# Side-chain swaps in a minibinder against an OmpR/PhoB-type domain

The target is an OmpR/PhoB-type domain-containing protein from Bacillota.

Target sequence: MNKDKNIFDKEKADLVDTNKYDFAGLVVNNHTHECFLYDQQIHLTPIEFSILWYLCENKGKVISSEELFKAVWGEKTLNNNNTVMAHIGRLREKMKESAKNPQFIKTVWGVGYQIE

Starting binder: SMSEREKMKLALRLFKKAVKEGDKEAFNEGLDVIDRMKPKNRIRAYARVSKYLNEFVKRYYAQ

Folding the sequences together gives this model.
Amino acid sequence: MNKDKNIFDKEKADLVDTNKYDFAGLVVNNHTHECFLYDQQIHLTPIEFSILWYLCENKGKVISSEELFKAVWGEKTLNNNNTVMAHIGRLREKMKESAKNPQFIKTVWGVGYQIE
Amino acid sequence: SMSEREKMKLALRLFKKAVKEGDKEAFNEGLDVIDRMKPKNRIRAYARVSKYLNEFVKRYYAQ
């Protein structure tokens, strides 16, 4: 039984949890660093989780490769687009998405990446 | 446990193999090796492998 269901936690349950994304079968929990898709856990590396969470935390906003790299790896570097793209590709594979028409991580041509 | 220096050598070998053989599994393992390094070392590591990483992406991803 989950401790979050005790009576005292219920009084706080009306607050929006800014550390959890839950939409269209994708659940990303920044409290636990766990990711579930259609109720099955997806094993993500710390970097993969950080990328996914940054996009989820900024849902609806298009995030450039440069911003993603700085947010996740901690510094700006030149020519980081391919590093970000490789990680996005692997993340899409773990989520069983194709790059052409992904359901969750969208490529916005010439701008960056987005989760709704 | 591999040291950070051993991780760097392994990653470089994996990315070179990935380019030479079109080996996506070696490429993905190279990403994992670097991403398990200490944060301060990851930036330098990606800079050191960038030639091979960029070439792999050009040859086997971006079409």

None of these binders has been made or tested, so every structure and outcome here is computed rather than measured.

## 1. D35M

With D35M, the binder may well bind the target far less avidly. Asp35, in binder helix 2, rests against the target's Ile47 and hydrogen bonds to its His87. The methionine mutant has no reliable docked structure, plausibly because a long, greasy side chain cannot replace that short polar link.

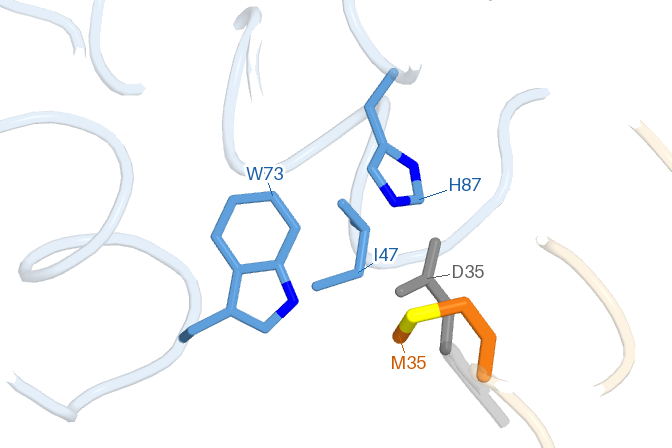
D35M beside target Ile47, Trp73 and His87, with the old side chain gray, the new one orange and target residues blue. Dashes in these pictures mark polar contacts in a single prediction; the description keeps to bonds found in a majority of the models.

## 2. N54E/Y61M

For N54E/Y61M, the call is improved predicted binding. In binder helix 3, Glu54 gives up asparagine's hydrogen bond to target Asn82 but packs against both Asn82 and Met85. In the binder's terminal loop, Met61 lies on target Gly89 and Glu93, whereas tyrosine lay on Ala86. The binder's Ser50 also picks up hydrogen bonds to Asn82. Either swap could be responsible, and both go into the running best.

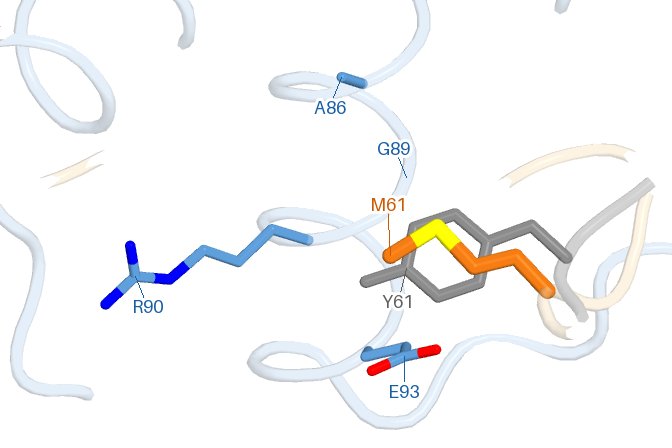
Y61M near target Ala86, Gly89, Arg90 and Glu93, with the old binder laid onto the new pose.

## 3. L31Q/L53N

In the models, L31Q/L53N is predicted to weaken binding sharply. The binder's Leu31 (helix 2) only grazes target Ala86, His87 and Arg90, while its Leu53 (helix 3) packs on Asn82, Thr83 and Ala86. The new amides hydrogen bond to His87 and Thr83, respectively, but these bonds probably fail to repay the loss of nonpolar packing.

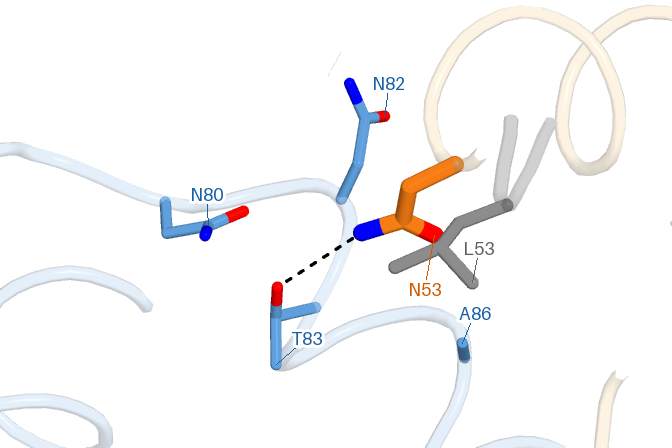
L53N with target Asn82, Thr83 and Ala86.

## 4. D32L

Adding D32L to the binder should make binding much weaker. Asp32, in binder helix 2, forms a salt bridge with target Arg90. Leucine merely brushes target Thr45, and the backbone hydrogen bond between binder Asn28 and Arg90 disappears too. The arginine appears to need its acidic partner.

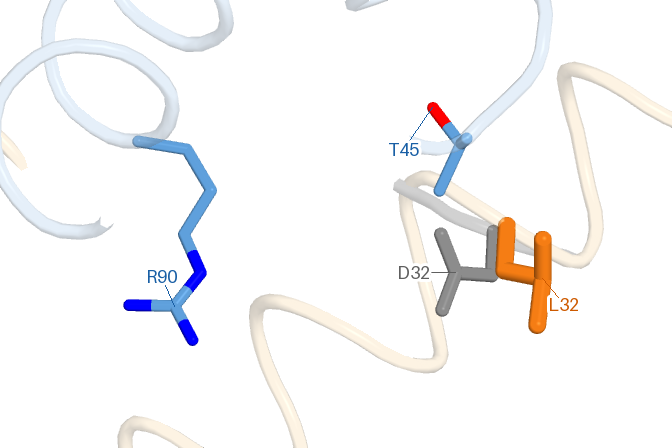
D32L with target Thr45 and Arg90.

## 5. R42I

What R42I does to predicted binding, relative to the running best, is essentially nothing. Arg42, in binder helix 3, leans on target Trp73, and isoleucine does likewise. A hydrocarbon surface seems sufficient here, even without the positive charge. The running best keeps arginine.

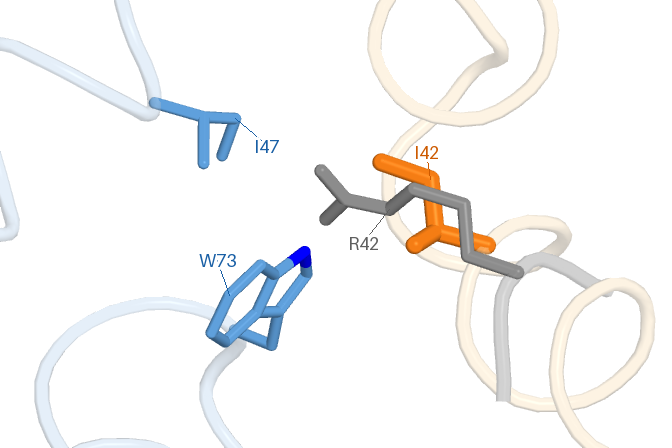
R42I with target Ile47 and Trp73.

## 6. D32Y

What D32Y produces in the prediction is far weaker binding. The tyrosine packs on target Thr45, but the salt bridge to Arg90 is gone. Two different uncharged replacements now give the same result, which points to the carboxylate as the important feature.

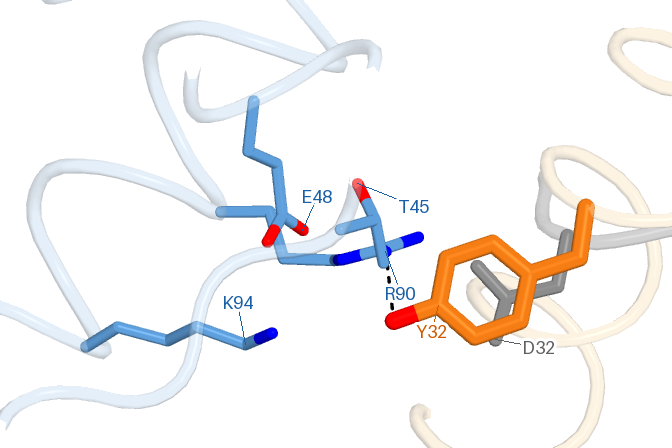
D32Y among target Thr45, Glu48, Arg90 and Lys94.

## 7. N28T/L31Y

With N28T/L31Y, the binder is expected to hold the target much less tightly. Asn28, in binder helix 2, packs on target Arg90 and shares a backbone hydrogen bond with it, while binder Leu31 sits lightly against the same target helix. The mutant docks too uncertainly to read new contacts. Tyrosine may crowd position 31, though threonine could also be at fault.

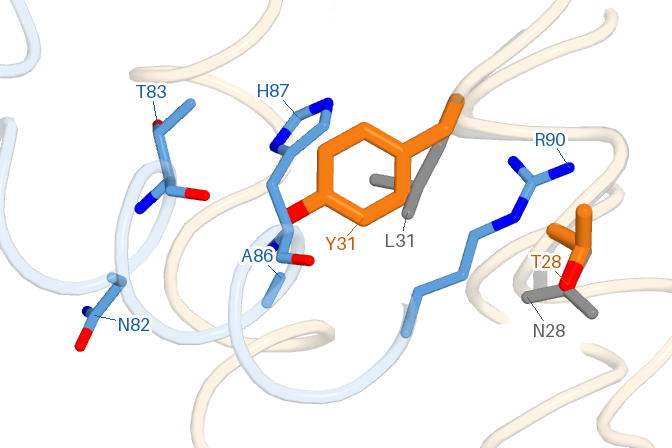
N28T/L31Y laid onto the earlier pose, near target Ala86, His87 and Arg90.

## 8. S50A/E54A

For S50A/E54A, predicted binding comes out about unchanged. In binder helix 3, Ala50 loses serine's hydrogen bonds to target Asn82, and Ala54 retains only a faint touch there, with none on Met85. Those contacts look dispensable, although new packing of binder Leu31 and Met61 on target Ala86 may compensate. Neither alanine is kept.

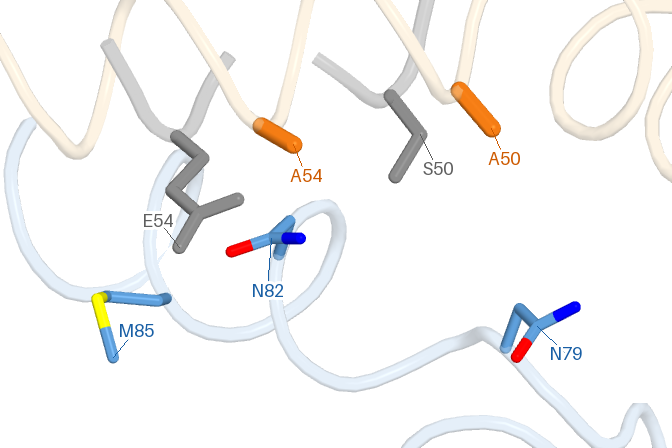
S50A/E54A with target Asn79, Asn82 and Met85.

## 9. D35G/L53R

Computationally, D35G/L53R weakens binding severely. Glycine removes the binder side chain that now hydrogen bonds to both Trp73 and His87 of the target, and it tends to destabilize helices. Arginine brings a long, charged group to where leucine covered target Thr83 and Ala86. No dependable complex emerges, and either swap could explain that.

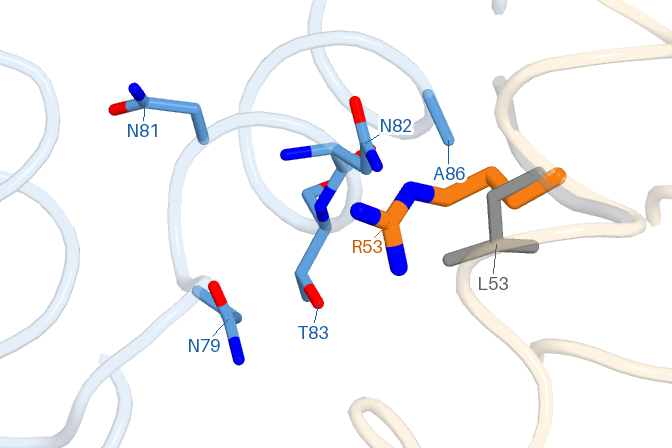
L53R laid onto the earlier pose, near target Asn82, Thr83 and Ala86.

## 10. L31F/L53F

Putting L31F/L53F into the binder should loosen binding considerably. Both leucines face the target helix around Ala86, and the mutant has no trustworthy pose from which to read replacement contacts. Since phenylalanine is also hydrophobic, size or shape is the likelier problem at one or both positions.

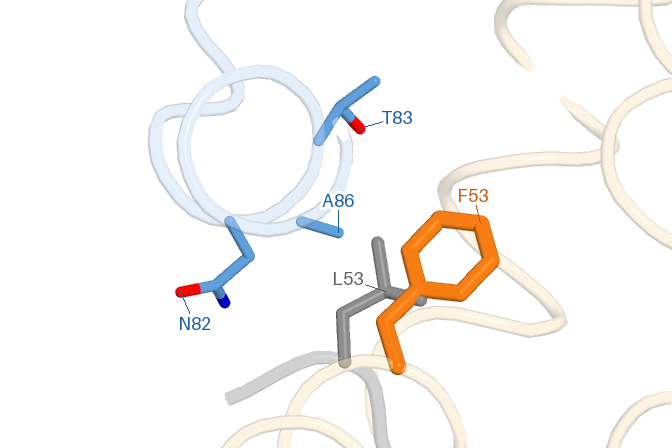
L53F with target Asn82, Thr83 and Ala86.

## 11. V57A

The V57A mutant does next to nothing to predicted binding. Val57, in binder helix 3, packs against target Met85 and Ala86, and alanine still reaches Met85. Binder Glu54 and Met61 lose some packing while Leu31 gains some, so this end of the interface seems forgiving. Valine stays.

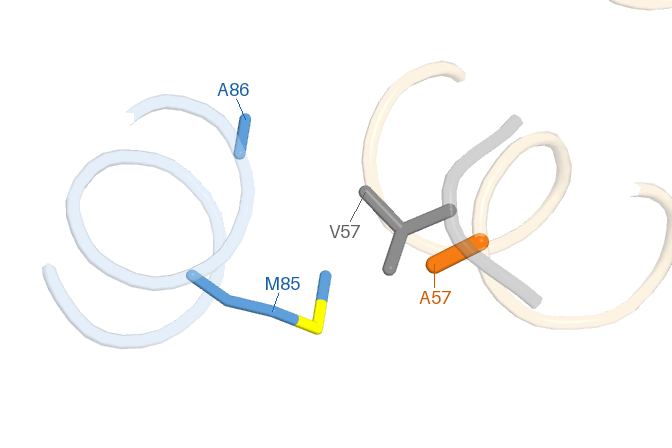
V57A with target Met85 and Ala86.

## 12. L53Y

What L53Y yields is much weaker modelled binding. The binder adopts a different pose, in which Tyr53 packs on target Met85 and Trp109 and hydrogen bonds to the Gly110 backbone. The ring probably cannot fit leucine's place over Asn82, Thr83 and Ala86. Here a swap at position 53 does the damage on its own.

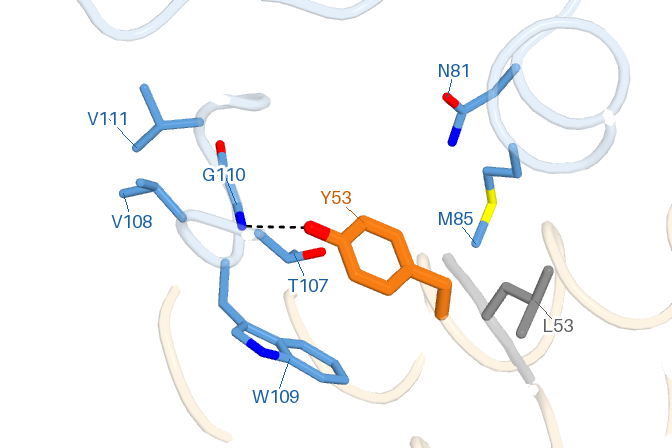
L53Y near target Met85, Trp109 and Gly110, with the old binder laid onto the new pose.

## 13. R42E

With R42E, the binder may well grip the target far more weakly. Glutamate keeps the packing on target Trp73 and even adds a hydrogen bond to it, while binder Ile43 loses touch with target Phe69. These contacts hardly explain so large a drop. Since isoleucine is tolerated, the negative charge is the suspect, perhaps because the target's Glu75 is in the neighborhood.

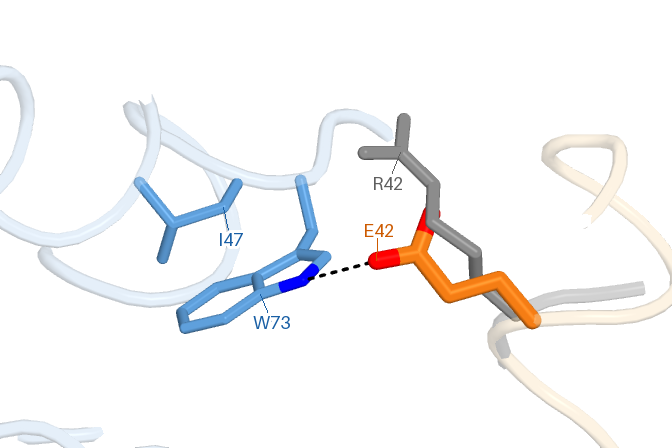
R42E with target Ile47 and Trp73.

## 14. K24I/S50V

For K24I/S50V, the prediction is greatly weakened binding. Lys24, in binder helix 2, forms a salt bridge to target Glu93, whereas isoleucine finds no lasting partner. Val50 trades serine's bonds to target Asn82 for packing on Asn79. S50A/E54A sheds those same bonds harmlessly, so the lost salt bridge or valine's branched shape is the more likely cause.

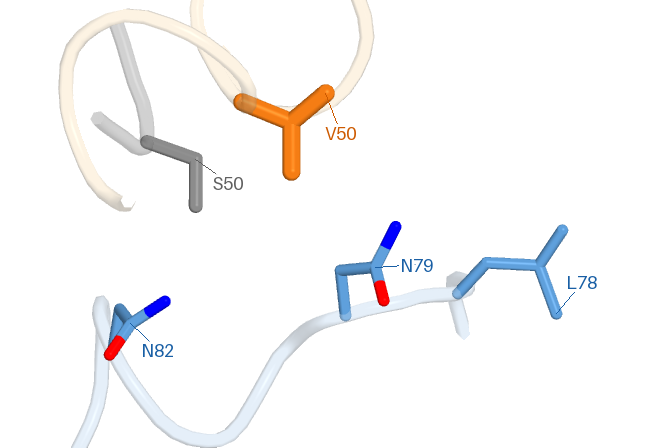
S50V with target Leu78, Asn79 and Asn82.

## 15. N28Y

In the calculations, N28Y is predicted to strengthen binding. Tyrosine preserves the packing and backbone hydrogen bond with target Arg90, then extends to Glu93, packing against it and hydrogen bonding to it. A ring tipped with a hydroxyl seems well suited to these long, charged side chains. The gain comes even though binder Ser50 lets go of target Asn82, and Tyr28 joins the running best.

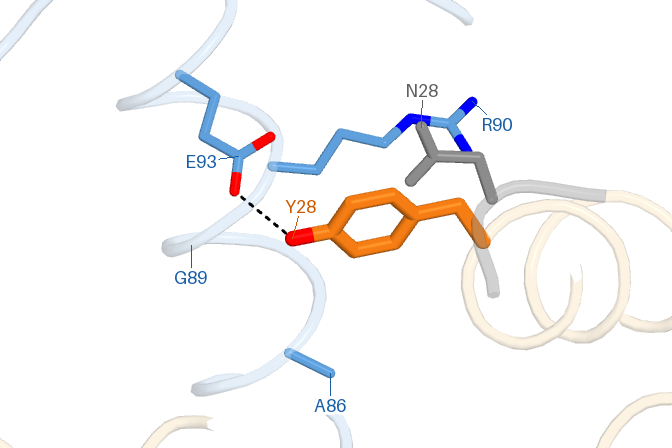
N28Y with target Ala86, Gly89, Arg90 and Glu93.

## 16. F27Y/Y28Q

Introducing F27Y/Y28Q should make binding far weaker. Phe27, in binder helix 2, packs on target Ala86, where an added hydroxyl might be buried without a partner. Glutamine removes the ring that spans target Arg90 and Glu93. The mutant has no convincing docked structure, and the two effects cannot be separated.

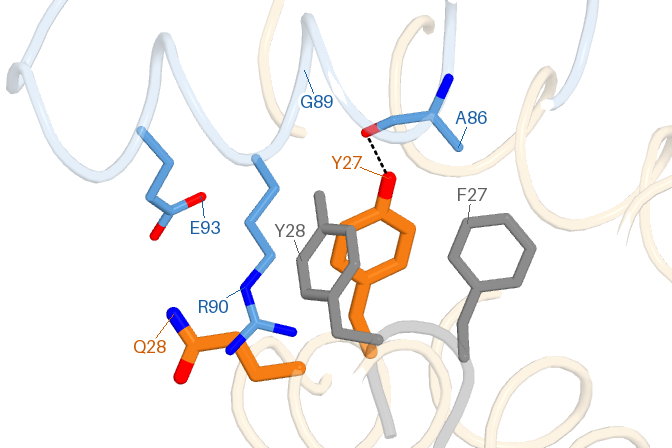
F27Y/Y28Q with target Ala86, Gly89, Arg90 and Glu93.

## 17. I43V/S50D

What I43V/S50D does to predicted binding is improve it. In binder helix 3, Val43 keeps isoleucine's packing on target Phe69 and Glu75 but no longer reaches Thr77. Asp50 hydrogen bonds to target Asn82, which serine had stopped contacting, and binder Leu53 and Glu54 settle back against that residue. Aspartate is a good acceptor for an amide, which may explain the gain, but neither swap is tried alone. Both are carried forward.

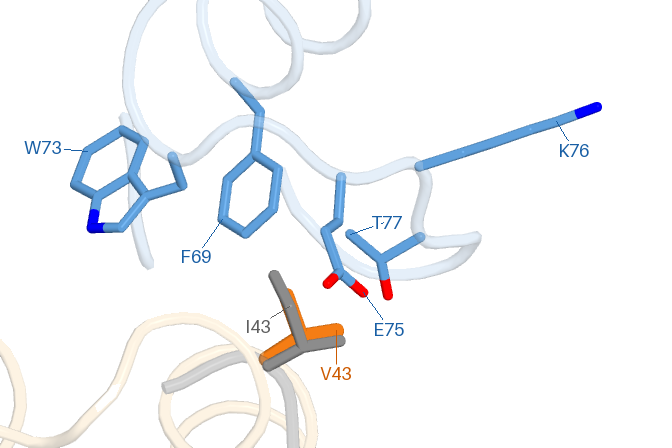
I43V with target Phe69, Trp73, Glu75 and Thr77.

## 18. L31Y/E54D

What L31Y/E54D gives is much weaker expected binding. The binder's Leu31 now packs on target Ala86 and His87, and its Glu54 on Asn82, but the mutant cannot be placed with confidence. Every mutant with a ring at position 31 fares badly, which suggests crowding, although each carries a second swap.

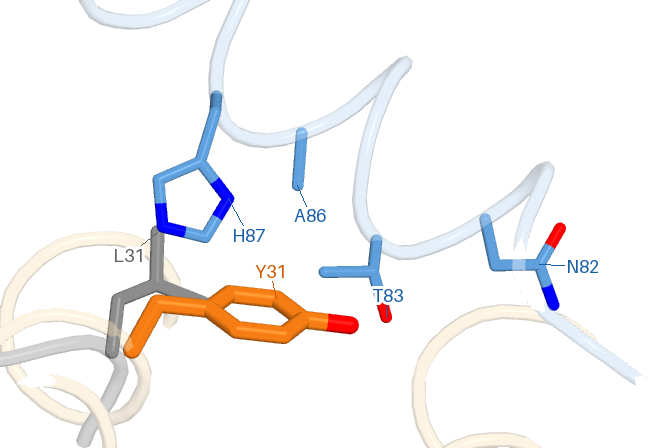
L31Y with target Asn82, Thr83, Ala86 and His87.

## What the target wants from a binder

The best design overall carries N28Y/I43V/S50D/N54E/Y61M. It has a confidently modelled interface and is predicted to bind far better than the starting binder.

Final binder: SMSEREKMKLALRLFKKAVKEGDKEAFYEGLDVIDRMKPKNRVRAYARVDKYLEEFVKRYMAQ

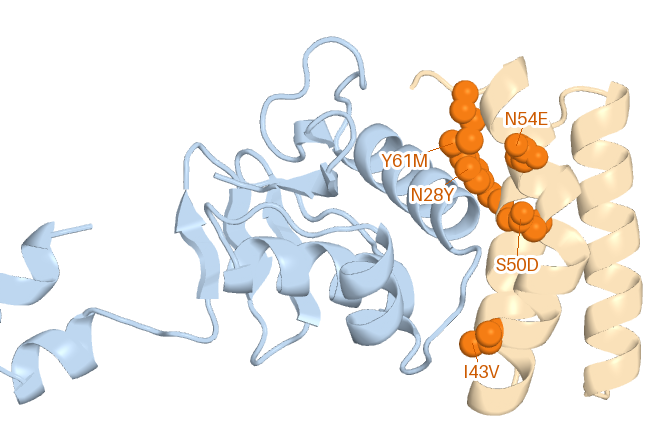
The whole final complex, with the target pale blue, the binder pale orange and side chains that differ from the start as orange spheres.

The predictions favor a binder whose helix 2 supplies matched polar partners: Asp32 for target Arg90, Asp35 for Trp73 and His87, and Tyr28 across Arg90 and Glu93. Binder Lys24 also pairs with Glu93, though its value is never isolated.

Around target Ala86, they favor keeping the binder's Phe27 and medium-sized aliphatic side chains at 31 and 53, with firmer evidence for Leu53. Binder Tyr46 packs on target Trp73, Thr83 and His87 but is never varied. Val43, Asp50, Glu54 and Met61 arrive in successful pairs, so their individual worth is uncertain. Binder positions 50, 54 and 57 tolerate alanine, and 42 accepts arginine or isoleucine.

The models argue against hydrophobic replacements for Asp32 or Asp35, glutamate at 42, and a ring at 53 or, less certainly, at 31. A new hydrogen bond is no guarantee of better predicted binding if it costs nonpolar packing or brings an unsuitable charge.